Designing a minibinder for a HypC-family chaperone

A tryptophan on one helix is the landmark of this site, which also takes in a helix bearing methionine, valine and lysine. The target is a HypC/HybG/HupF family hydrogenase formation chaperone from a Candidatus Aenigmatarchaeota archaeon.

Target sequence: MVFQILPVKNKELFLRYAVPCGEVLVKRGELRRELLQKLHDSVMHRQDINLPVERFFPVASRMCTVLAIKMGKKTIDDEVIRRYFLIEHEKAIIWRRQVKPDIDIRDCRVYPGRVIEVYSGKALVKTPMGEVMLRTDFVENLKPGDWITKHYDYAIEKIKTSYLNRMLRR

Starting binder, 81 residues: NEDLIKEYKKAGKKVKKGKVNIEDLLKAVAELLGIDDPKPIKKMVRDFLKSKGLKVSKKSNSPEELIALLYIAFFGDDDDN

Predicted complex (target, then binder):
Amino acid sequence: MVFQILPVKNKELFLRYAVPCGEVLVKRGELRRELLQKLHDSVMHRQDINLPVERFFPVASRMCTVLAIKMGKKTIDDEVIRRYFLIEHEKAIIWRRQVKPDIDIRDCRVYPGRVIEVYSGKALVKTPMGEVMLRTDFVENLKPGDWITKHYDYAIEKIKTSYLNRMLRR
Amino acid sequence: NEDLIKEYKKAGKKVKKGKVNIEDLLKAVAELLGIDDPKPIKKMVRDFLKSKGLKVSKKSNSPEELIALLYIAFFGDDDDN
């Protein structure tokens, strides 16, 4: 394949969605643990990220590139990131399971959820798959009733119900 | 960039009327998904082509055609909607 990876415009948002997959990449020898920890800390502390994040999560960046090109975009912006992870991410997982059948789609899938209760560093969240306890390292000021996105055991970002409704109908 | 959008729309239409090099597509899918050995996914690629009524050929596909095929495979076909 000869297409070039498009740059990620919002590296922080991309990492919020991608970092929860990082442990899988480390176990497969595709990402160094020290780098994963640095990326995690950068998101958690809201630091400016001046790293080639596109290279650290190559499947996600390639999939986002194909999507962005068809959307008429020259960068991987917030719309591309959210659409890929919320809607399209599982399609890549389905294909990859033919090679690595131990991948649990339910763990990898991004879900919307509604906050039930907030604790120190965690939140109980109702999702389509049931109630789960999520880490809140990446989100601030969660309150009961807030809508969020979930990836693995992380709450990723607060999301407006109007945006969620638009994305899910498509 | 309107010219870029037109190029990929043109490639998408050409792919639907033309023939697909299955080895080119297989390599493109494998690269996209980070798969070193594409042999296990060859059946899925053939099944995708059958599901879309796409014909097989040994003539090479352009990069633009392959991106259009990847979009159809993973994100759906927006030309029918």
């Amino acid at each position: 394949m000869v297409f070039q990876i498009l740059p990620v415009k919002n590296k922080e948002l991309f990492l919020r969605y991608a970092v929860p997959c990082g442990e899988v990449l480390v176990k497969r020898g595709e990402l160094r643990r020290e780098l994963l920890q640095k990326l995690h800390d950068s998101v958690m502390h809201r630091q400016d990220i001046n790293l080639p994040v596109e290279r650290f999560f190559p499947v996600a960046s390639r999939m986002c590139t194909v999507l962005a090109i068809k959307m008429g975009k020259k960068t991987i912006d917030d719309e591309v990131i959210r659409r890929y992870f919320l809607i399209e991410h599982e399609k890549a997982i389905i294909w990859r399971r033919q090679v690595k059948p131990d991948i649990d789609i339910r763990d990898c899938r991004v879900y919307p959820g509604r906050v039930i209760e907030v604790y120190s560093g965690k939140a109980l969240v109702k999702t389509p798959m049931g109630e789960v306890m999520l880490r809140t390292d990446f989100v601030e000021n969660l309150k009961p009733g807030d809508w969020i996105t979930k990836h693995y055991d992380y709450a990723i970002e607060k999301i407006k119900t109007s945006y969620l409704n638009r994305m899910l109908r498509r | 960039n309107e010219d870029l959008i037109k190029e990929y729309k043109k490639a998408g239409k050409k792919v639907k009327k033309g023939k697909v090099n299955i080895e080119d597509l297989l390599k493109a899918v494998a690269e996209l998904l980070g798969i070193d050995d594409p042999k296990p996914i060859k059946k899925m690629v053939r099944d995708f082509l059958k599901s879309k009524g796409l014909k097989v050929s040994k003539k090479s596909n352009s990069p633009e055609e392959l991106i259009a095929l990847l979009y159809i495979a993973f994100f759906g076909d927006d030309d029918d909607n």

Every structure here, like every gain, loss or tie, is computed rather than measured. Each round makes mutations in the binder, starting from the best design so far.

1. Are p.Glu31Ala, p.Met44Lys and p.Tyr71Glu harmful or helpful to the complex? The original residues touch target Met1 and Arg62, Trp95 and Gln98, and Val66 and Lys70, respectively. The set is predicted to be very harmful, and no reliable pose emerges. New charges beside nonpolar target side chains may be responsible.

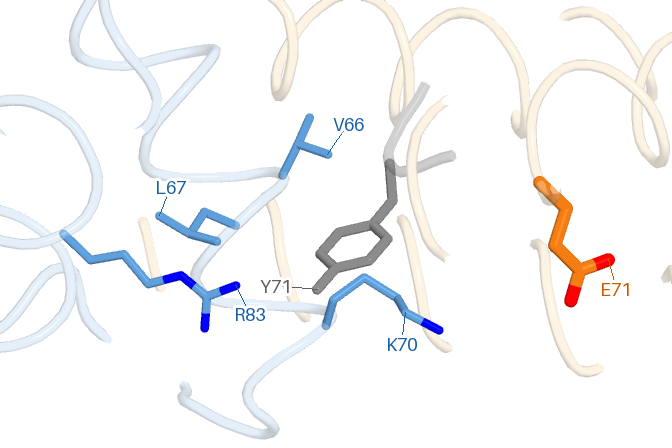
The p.Tyr71Glu site on the earlier pose, with the old side chain gray, the new one orange, and target residues including Val66 and Lys70 blue. Only one of the repeated predictions is pictured each time, with dashes for its possible hydrogen bonds; only those that persist from model to model count as bonds in the text.

2. Do p.Asn1Asp and p.Leu4Phe strengthen the binder's modelled hold? Binder Asn1 rests against target Lys74, while Leu4 has no steady partner. Yes, predicted binding strengthens, and both mutations are carried forward. Asp1 makes no lasting contact, but Phe4 reaches target Leu6 and Lys74, suggesting that the larger ring extends the interface.

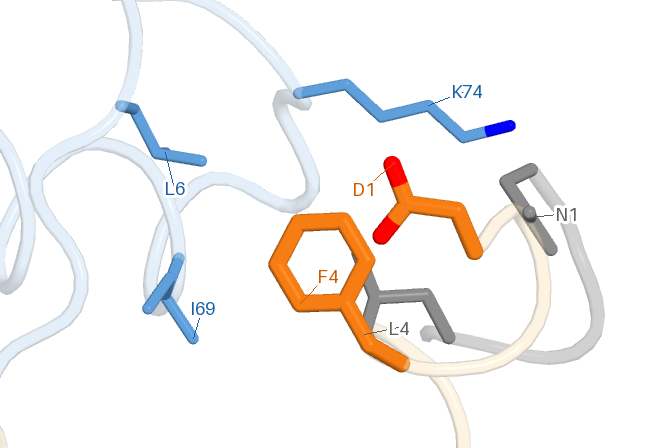
The p.Asn1Asp and p.Leu4Phe sites on the new pose, with target Leu6, Ile69 and Lys74.

3. What's the likely effect of p.Glu31Gln and p.Leu32Trp? Binder Glu31 touches target Met1 and hydrogen-bonds with Val2 and Arg62; Leu32 lies against target Arg62 and Met63. A large loss in binding is predicted. Trp32 adds target Phe3 and Val66, but Gln31 only grazes the surface. The bulky ring may unsettle its neighbors.

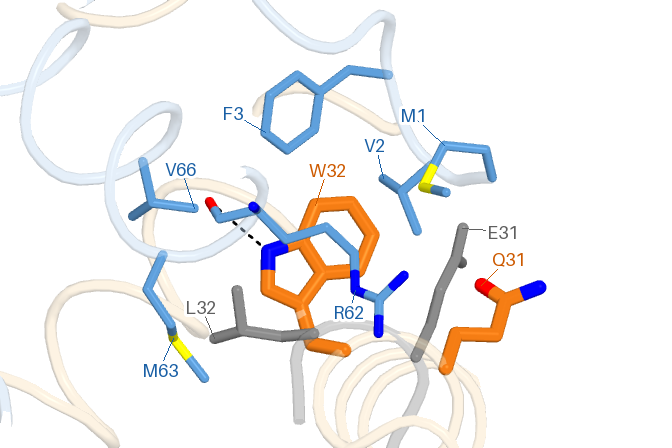
The p.Leu32Trp and p.Glu31Gln sites with target Met1, Phe3, Arg62 and Met63.

4. Do p.Leu32Glu, p.Ile41Gln and p.Phe74Tyr reduce predicted affinity? Binder Leu32 and Phe74 share target Met63, while Ile41 and Phe74 share target Trp95. Yes, computed affinity falls sharply, with no dependable placement of the binder. All three mutations add polarity, which probably suits this greasy patch poorly.

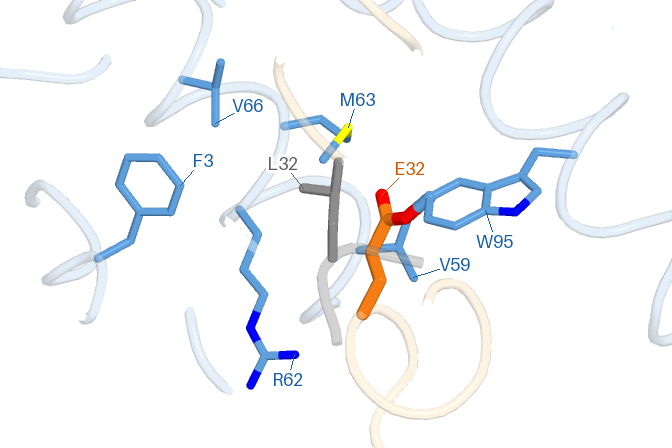
The p.Leu32Glu site with target Val59, Arg62 and Met63.

5. Do p.Tyr71Gln and p.Ala73Met help or harm the complex? Binder Tyr71 touches target Ile69 and Lys70; Ala73 has no regular contact. Neither: the prediction is roughly neutral, so the pair is not kept. Gln71 hydrogen-bonds to the backbone of target Val66, and Met73 meets target Trp95. These gains may simply offset losing the tyrosine ring.

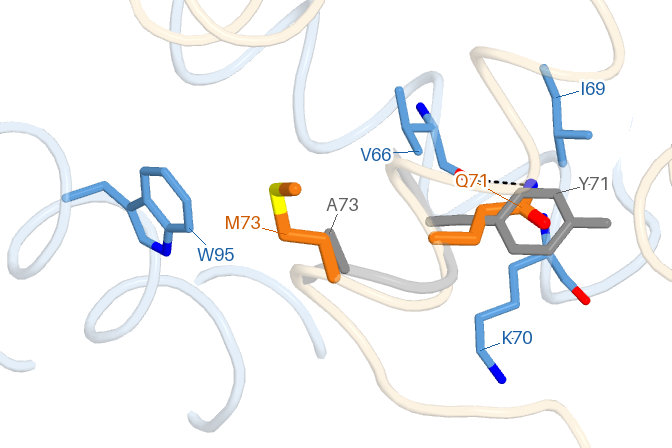
The p.Tyr71Gln and p.Ala73Met sites with target Val66, Lys70 and Trp95.

6. Do p.Ile5Glu, p.Gly34Ala and p.Leu70Lys tighten the modelled grip? Binder Ile5 covers target Ile69 and Gly72, loop residue Gly34 skims target Val59 and Arg62, and Leu70 meets target Phe3 and Val66. No, predicted binding gets much weaker, and the pose is uncertain. Putting charge into two hydrophobic contacts is a plausible cause.

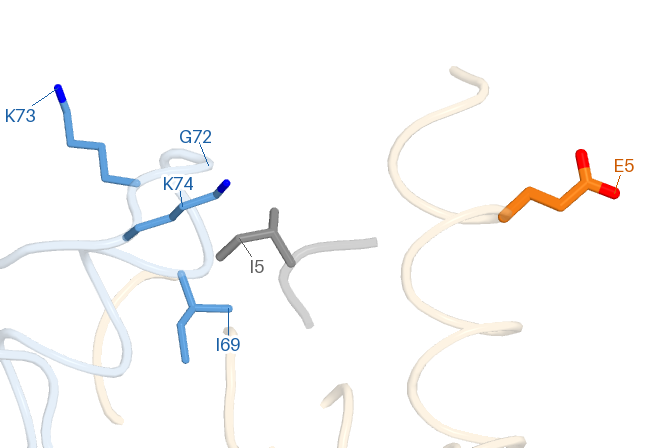
The p.Ile5Glu site on the earlier pose, with target Ile69 and Gly72.

7. What should follow from p.Tyr8Phe and p.Ile41Arg? Binder Tyr8 sits on target Ile69, and Ile41 on target Trp95 and Gln98. A large loss in binding is expected. Phe8 keeps its partner, but Arg41 leaves the tryptophan and touches target Pro101. Binder Pro40 and Met44 also lose contacts, suggesting that arginine disturbs how the third helix sits.

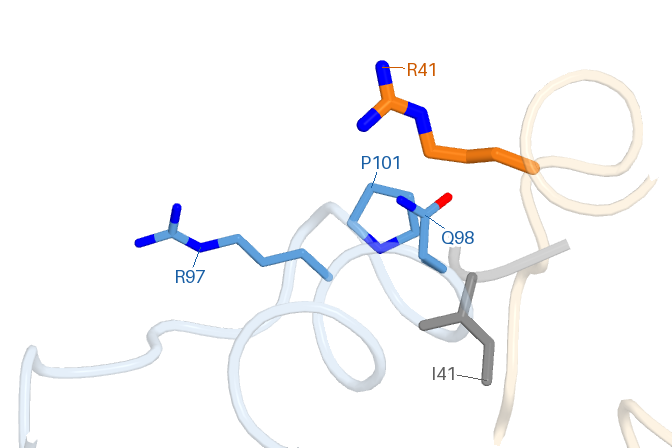
The p.Ile41Arg site on the new pose, with target Arg97, Gln98 and Pro101.

8. Do p.Leu33Pro and p.Phe75His lower computed affinity? Binder Leu33 nestles against target Ala92, Trp95 and Arg96; Phe75 spans target Met63, Val66, Leu67, Lys70 and Glu88. Yes, predicted affinity drops steeply, with no trustworthy pose. Proline may distort the second helix, while histidine offers less hydrophobic surface than phenylalanine.

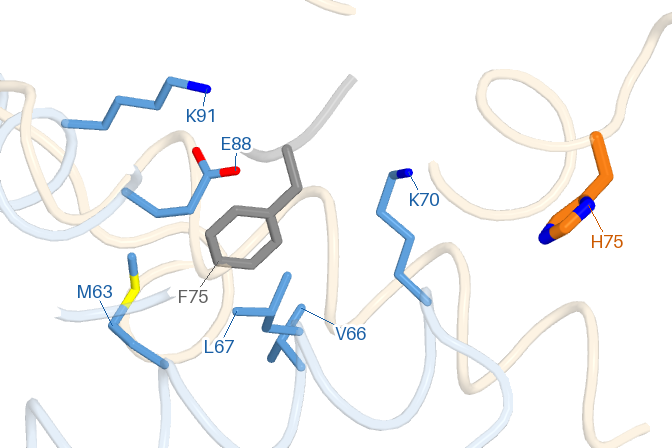
The p.Phe75His site on the earlier pose, with target Met63, Leu67 and Glu88.

9. Are p.Glu2Asn, p.Leu33Phe and p.Phe75Tyr harmful or helpful? Binder Glu2 brushes target Lys74, Leu33 adjoins target Trp95, and Phe75 lies along target Met63 and Leu67. Together they are predicted to be very harmful. Phe33 adds target Val59 and Met63, and Tyr75 hydrogen-bonds to that methionine's backbone, but binder Ile41 loses target Trp95. A poorly fitting ring at 33 is one possible explanation.

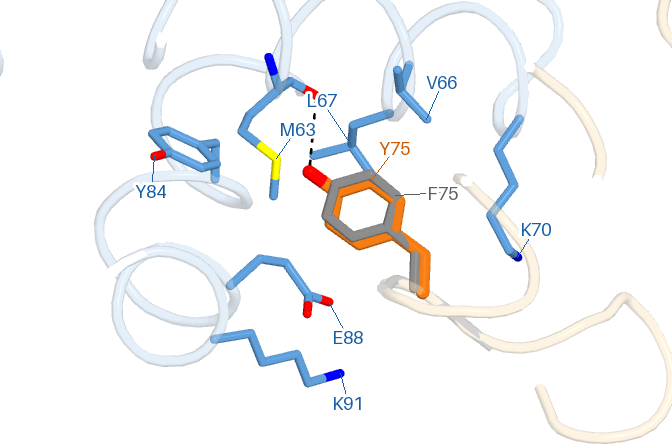
The p.Phe75Tyr site with target Met63, Leu67 and Glu88.

10. Do p.Ala28Asp, p.Leu33Arg and p.Asp37Phe strengthen the predicted hold? Binder Ala28 and Asp37 lightly touch target Val2 and Val99, respectively, while Leu33 rests on target Trp95 and Arg96. No, modelled binding is far weaker, and no clear pose results. Arginine probably fares badly in a nonpolar spot beside another positive charge.

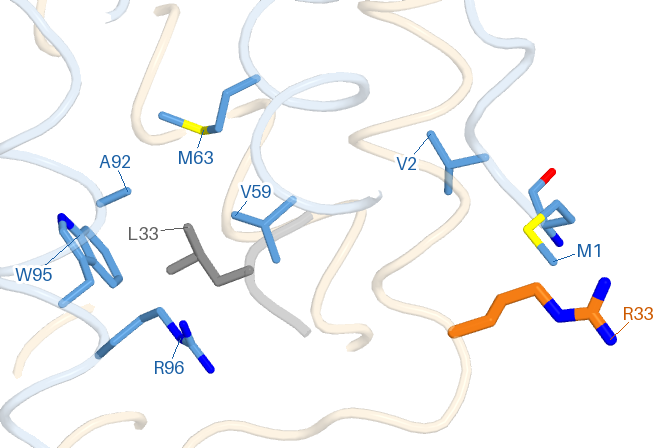
The p.Leu33Arg site on the earlier pose, with target Ala92, Trp95 and Arg96.

11. What's the likely effect of p.Leu32Ala, p.Leu33Tyr and p.Asp78Asn? The two leucines bridge target Met63 and Trp95; binder Asp78 currently has no stable contact. Predicted binding suffers a large loss. Tyr33 adds target Met63 and Asn78 finds target Lys70, but Ala32 scarcely reaches the surface, probably leaving a gap where leucine fits.

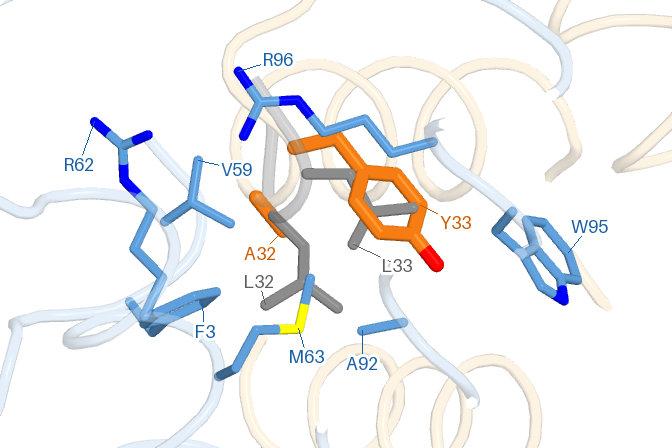
The p.Leu33Tyr and p.Leu32Ala sites with target Arg62, Met63 and Trp95.

12. Do p.Glu2Lys and p.Met44Lys reduce expected affinity? Binder Glu2 only grazes target Lys74, whereas Met44 lies against target Trp95 and Gln98. Yes, predicted affinity decreases greatly, and the binder cannot be placed reliably. Losing methionine's nonpolar contact with the tryptophan seems the likelier cause, though the charge reversal could contribute.

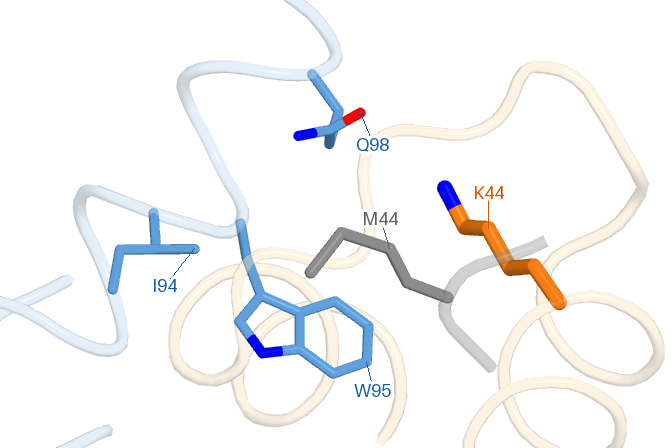
The p.Met44Lys site on the earlier pose, with target Ile94, Trp95 and Gln98.

13. Do p.Leu32Phe, p.Ile41Leu and p.Tyr71Asp harm or help the complex? The outgoing residues touch target Arg62 and Met63, Trp95 and Gln98, and Ile69 and Lys70, respectively. The predicted harm is large. Asp71 forms a salt bridge with target Lys70, but Phe32 loses target Met63 and Leu41 moves to target Val99. The charge pair apparently cannot compensate for the altered packing.

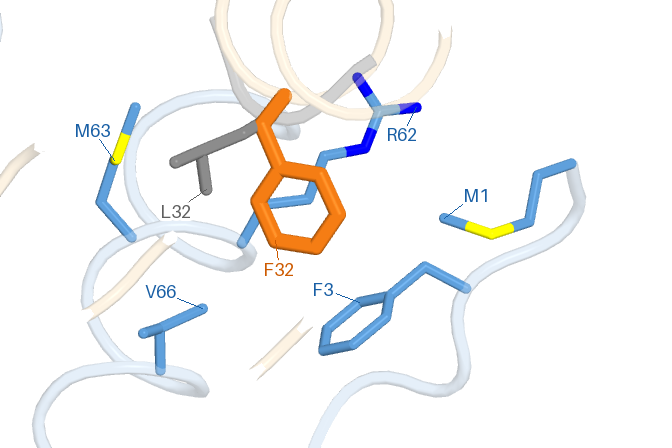
The p.Leu32Phe site with target Phe3, Arg62, Met63 and Val66.

14. Do p.Ile41Val, p.Tyr71Gln and p.Phe75Tyr strengthen the modelled hold? Binder Ile41 touches target Trp95 and Gln98, while both aromatic residues lie along the target helix bearing Lys70. Yes, predicted binding strengthens, and all three are carried forward. Val41 stays on the tryptophan, and Gln71 and Tyr75 hydrogen-bond to the target backbone at Val66 and Met63, respectively. These bonds may help, but each appears without an overall gain in round 5 or 9, so the combination seems to matter.

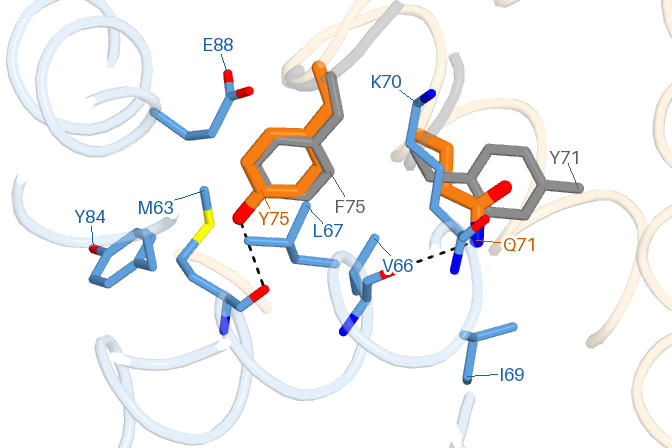
The p.Phe75Tyr and p.Tyr71Gln sites with target Met63, Val66 and Lys70.

15. What are p.Phe4Met and p.Met44Ala likely to do? Binder Phe4 leans on target Ile69 and Lys74, and Met44 on target Trp95 and Gln98. A large loss in binding is predicted, with no convincing pose. Alanine is probably too short to cover the tryptophan, and removing the ring at 4 may add to the cost.

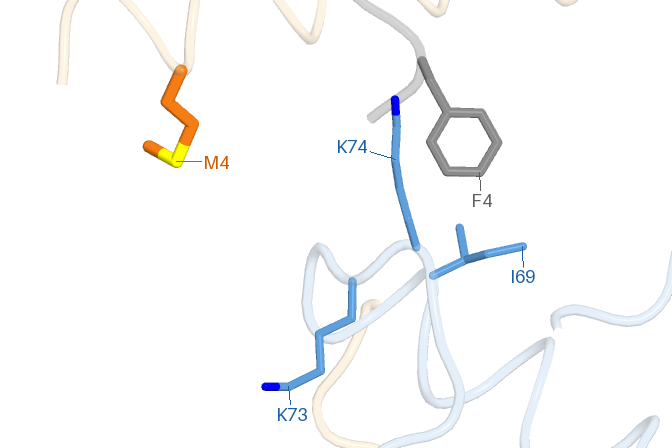
The p.Phe4Met site on the earlier pose, with target Ile69 and Lys74.

16. Do p.Glu31Lys and p.Leu33Asn lower predicted affinity? Binder Glu31 engages target Met1, Val2 and Arg62; Leu33 meets target Ala92, Trp95 and Arg96. Yes, computed affinity falls a long way. The binder shifts, and neither new residue keeps a steady contact. Lysine may be repelled by target Arg62, while asparagine probably cannot replace leucine's hydrophobic packing.

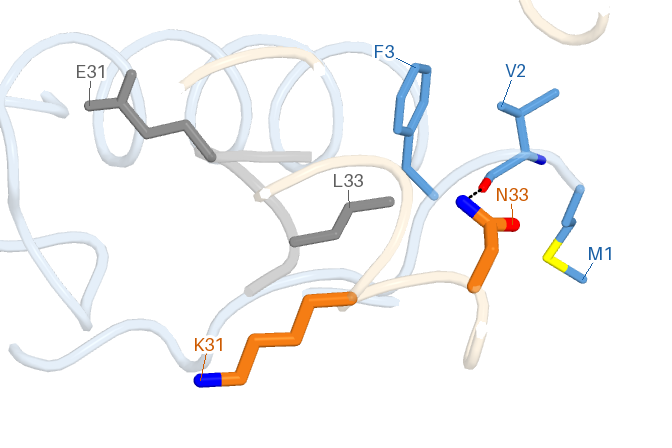
The p.Leu33Asn and p.Glu31Lys sites on the new pose, with target Met1, Val2 and Phe3.

17. Are p.Gln71Leu and p.Tyr75Phe helpful or harmful? The existing side chains hydrogen-bond to the target backbone at Val66 and Met63. The pair is predicted to be harmful. Leu71 and Phe75 touch the same target residues but cannot make those side-chain bonds, which suggests that at least one bond is useful.

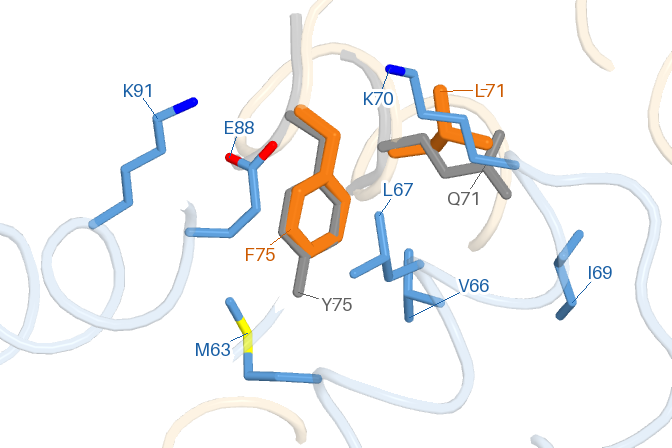
The p.Tyr75Phe and p.Gln71Leu sites with target Met63, Val66 and Lys70.

18. Do p.Gly34Ala and p.Met44Val firm up the modelled grip? Binder Gly34 brushes target Val59 and Arg62, and Met44 covers target Trp95 and Gln98. No, predicted binding is much weaker, and the pose is unresolved. Valine may lack methionine's reach, or the loop may need glycine's flexibility.

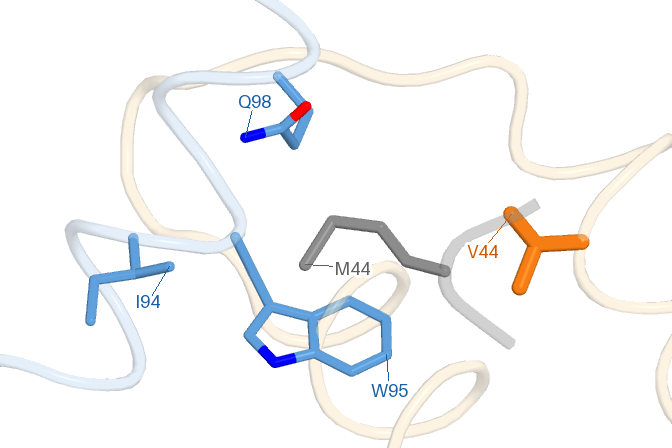
The p.Met44Val site on the earlier pose, with target Ile94, Trp95 and Gln98.

The best design overall comes from round 14 and carries p.Asn1Asp, p.Leu4Phe, p.Ile41Val, p.Tyr71Gln and p.Phe75Tyr. It is predicted to bind far better than the starting design, with a confidently modelled interface.

Final sequence: DEDFIKEYKKAGKKVKKGKVNIEDLLKAVAELLGIDDPKPVKKMVRDFLKSKGLKVSKKSNSPEELIALLQIAFYGDDDDN

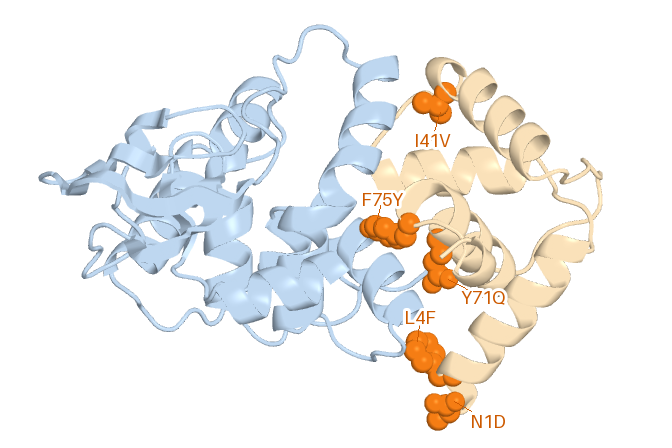
The whole final complex, with the target pale blue, the binder pale orange, and side chains that differ from the start as orange spheres.

What does this target want from a binder? The predictions favor closely fitted nonpolar side chains around target Trp95 and Met63: leucines at binder positions 32 and 33, valine or isoleucine at 41, methionine at 44 and phenylalanine at 74. Around that core, they favor binder Phe4 against target Ile69 and Lys74, and binder Glu31, Gln71 and Tyr75 hydrogen-bonding to the target backbone.

They disfavor charges at hydrophobic contacts, larger or smaller replacements for the paired leucines, and shorter side chains at 44. Because every round combines mutations, these preferences are inferred from patterns across designs, and no single mutation's effect is isolated.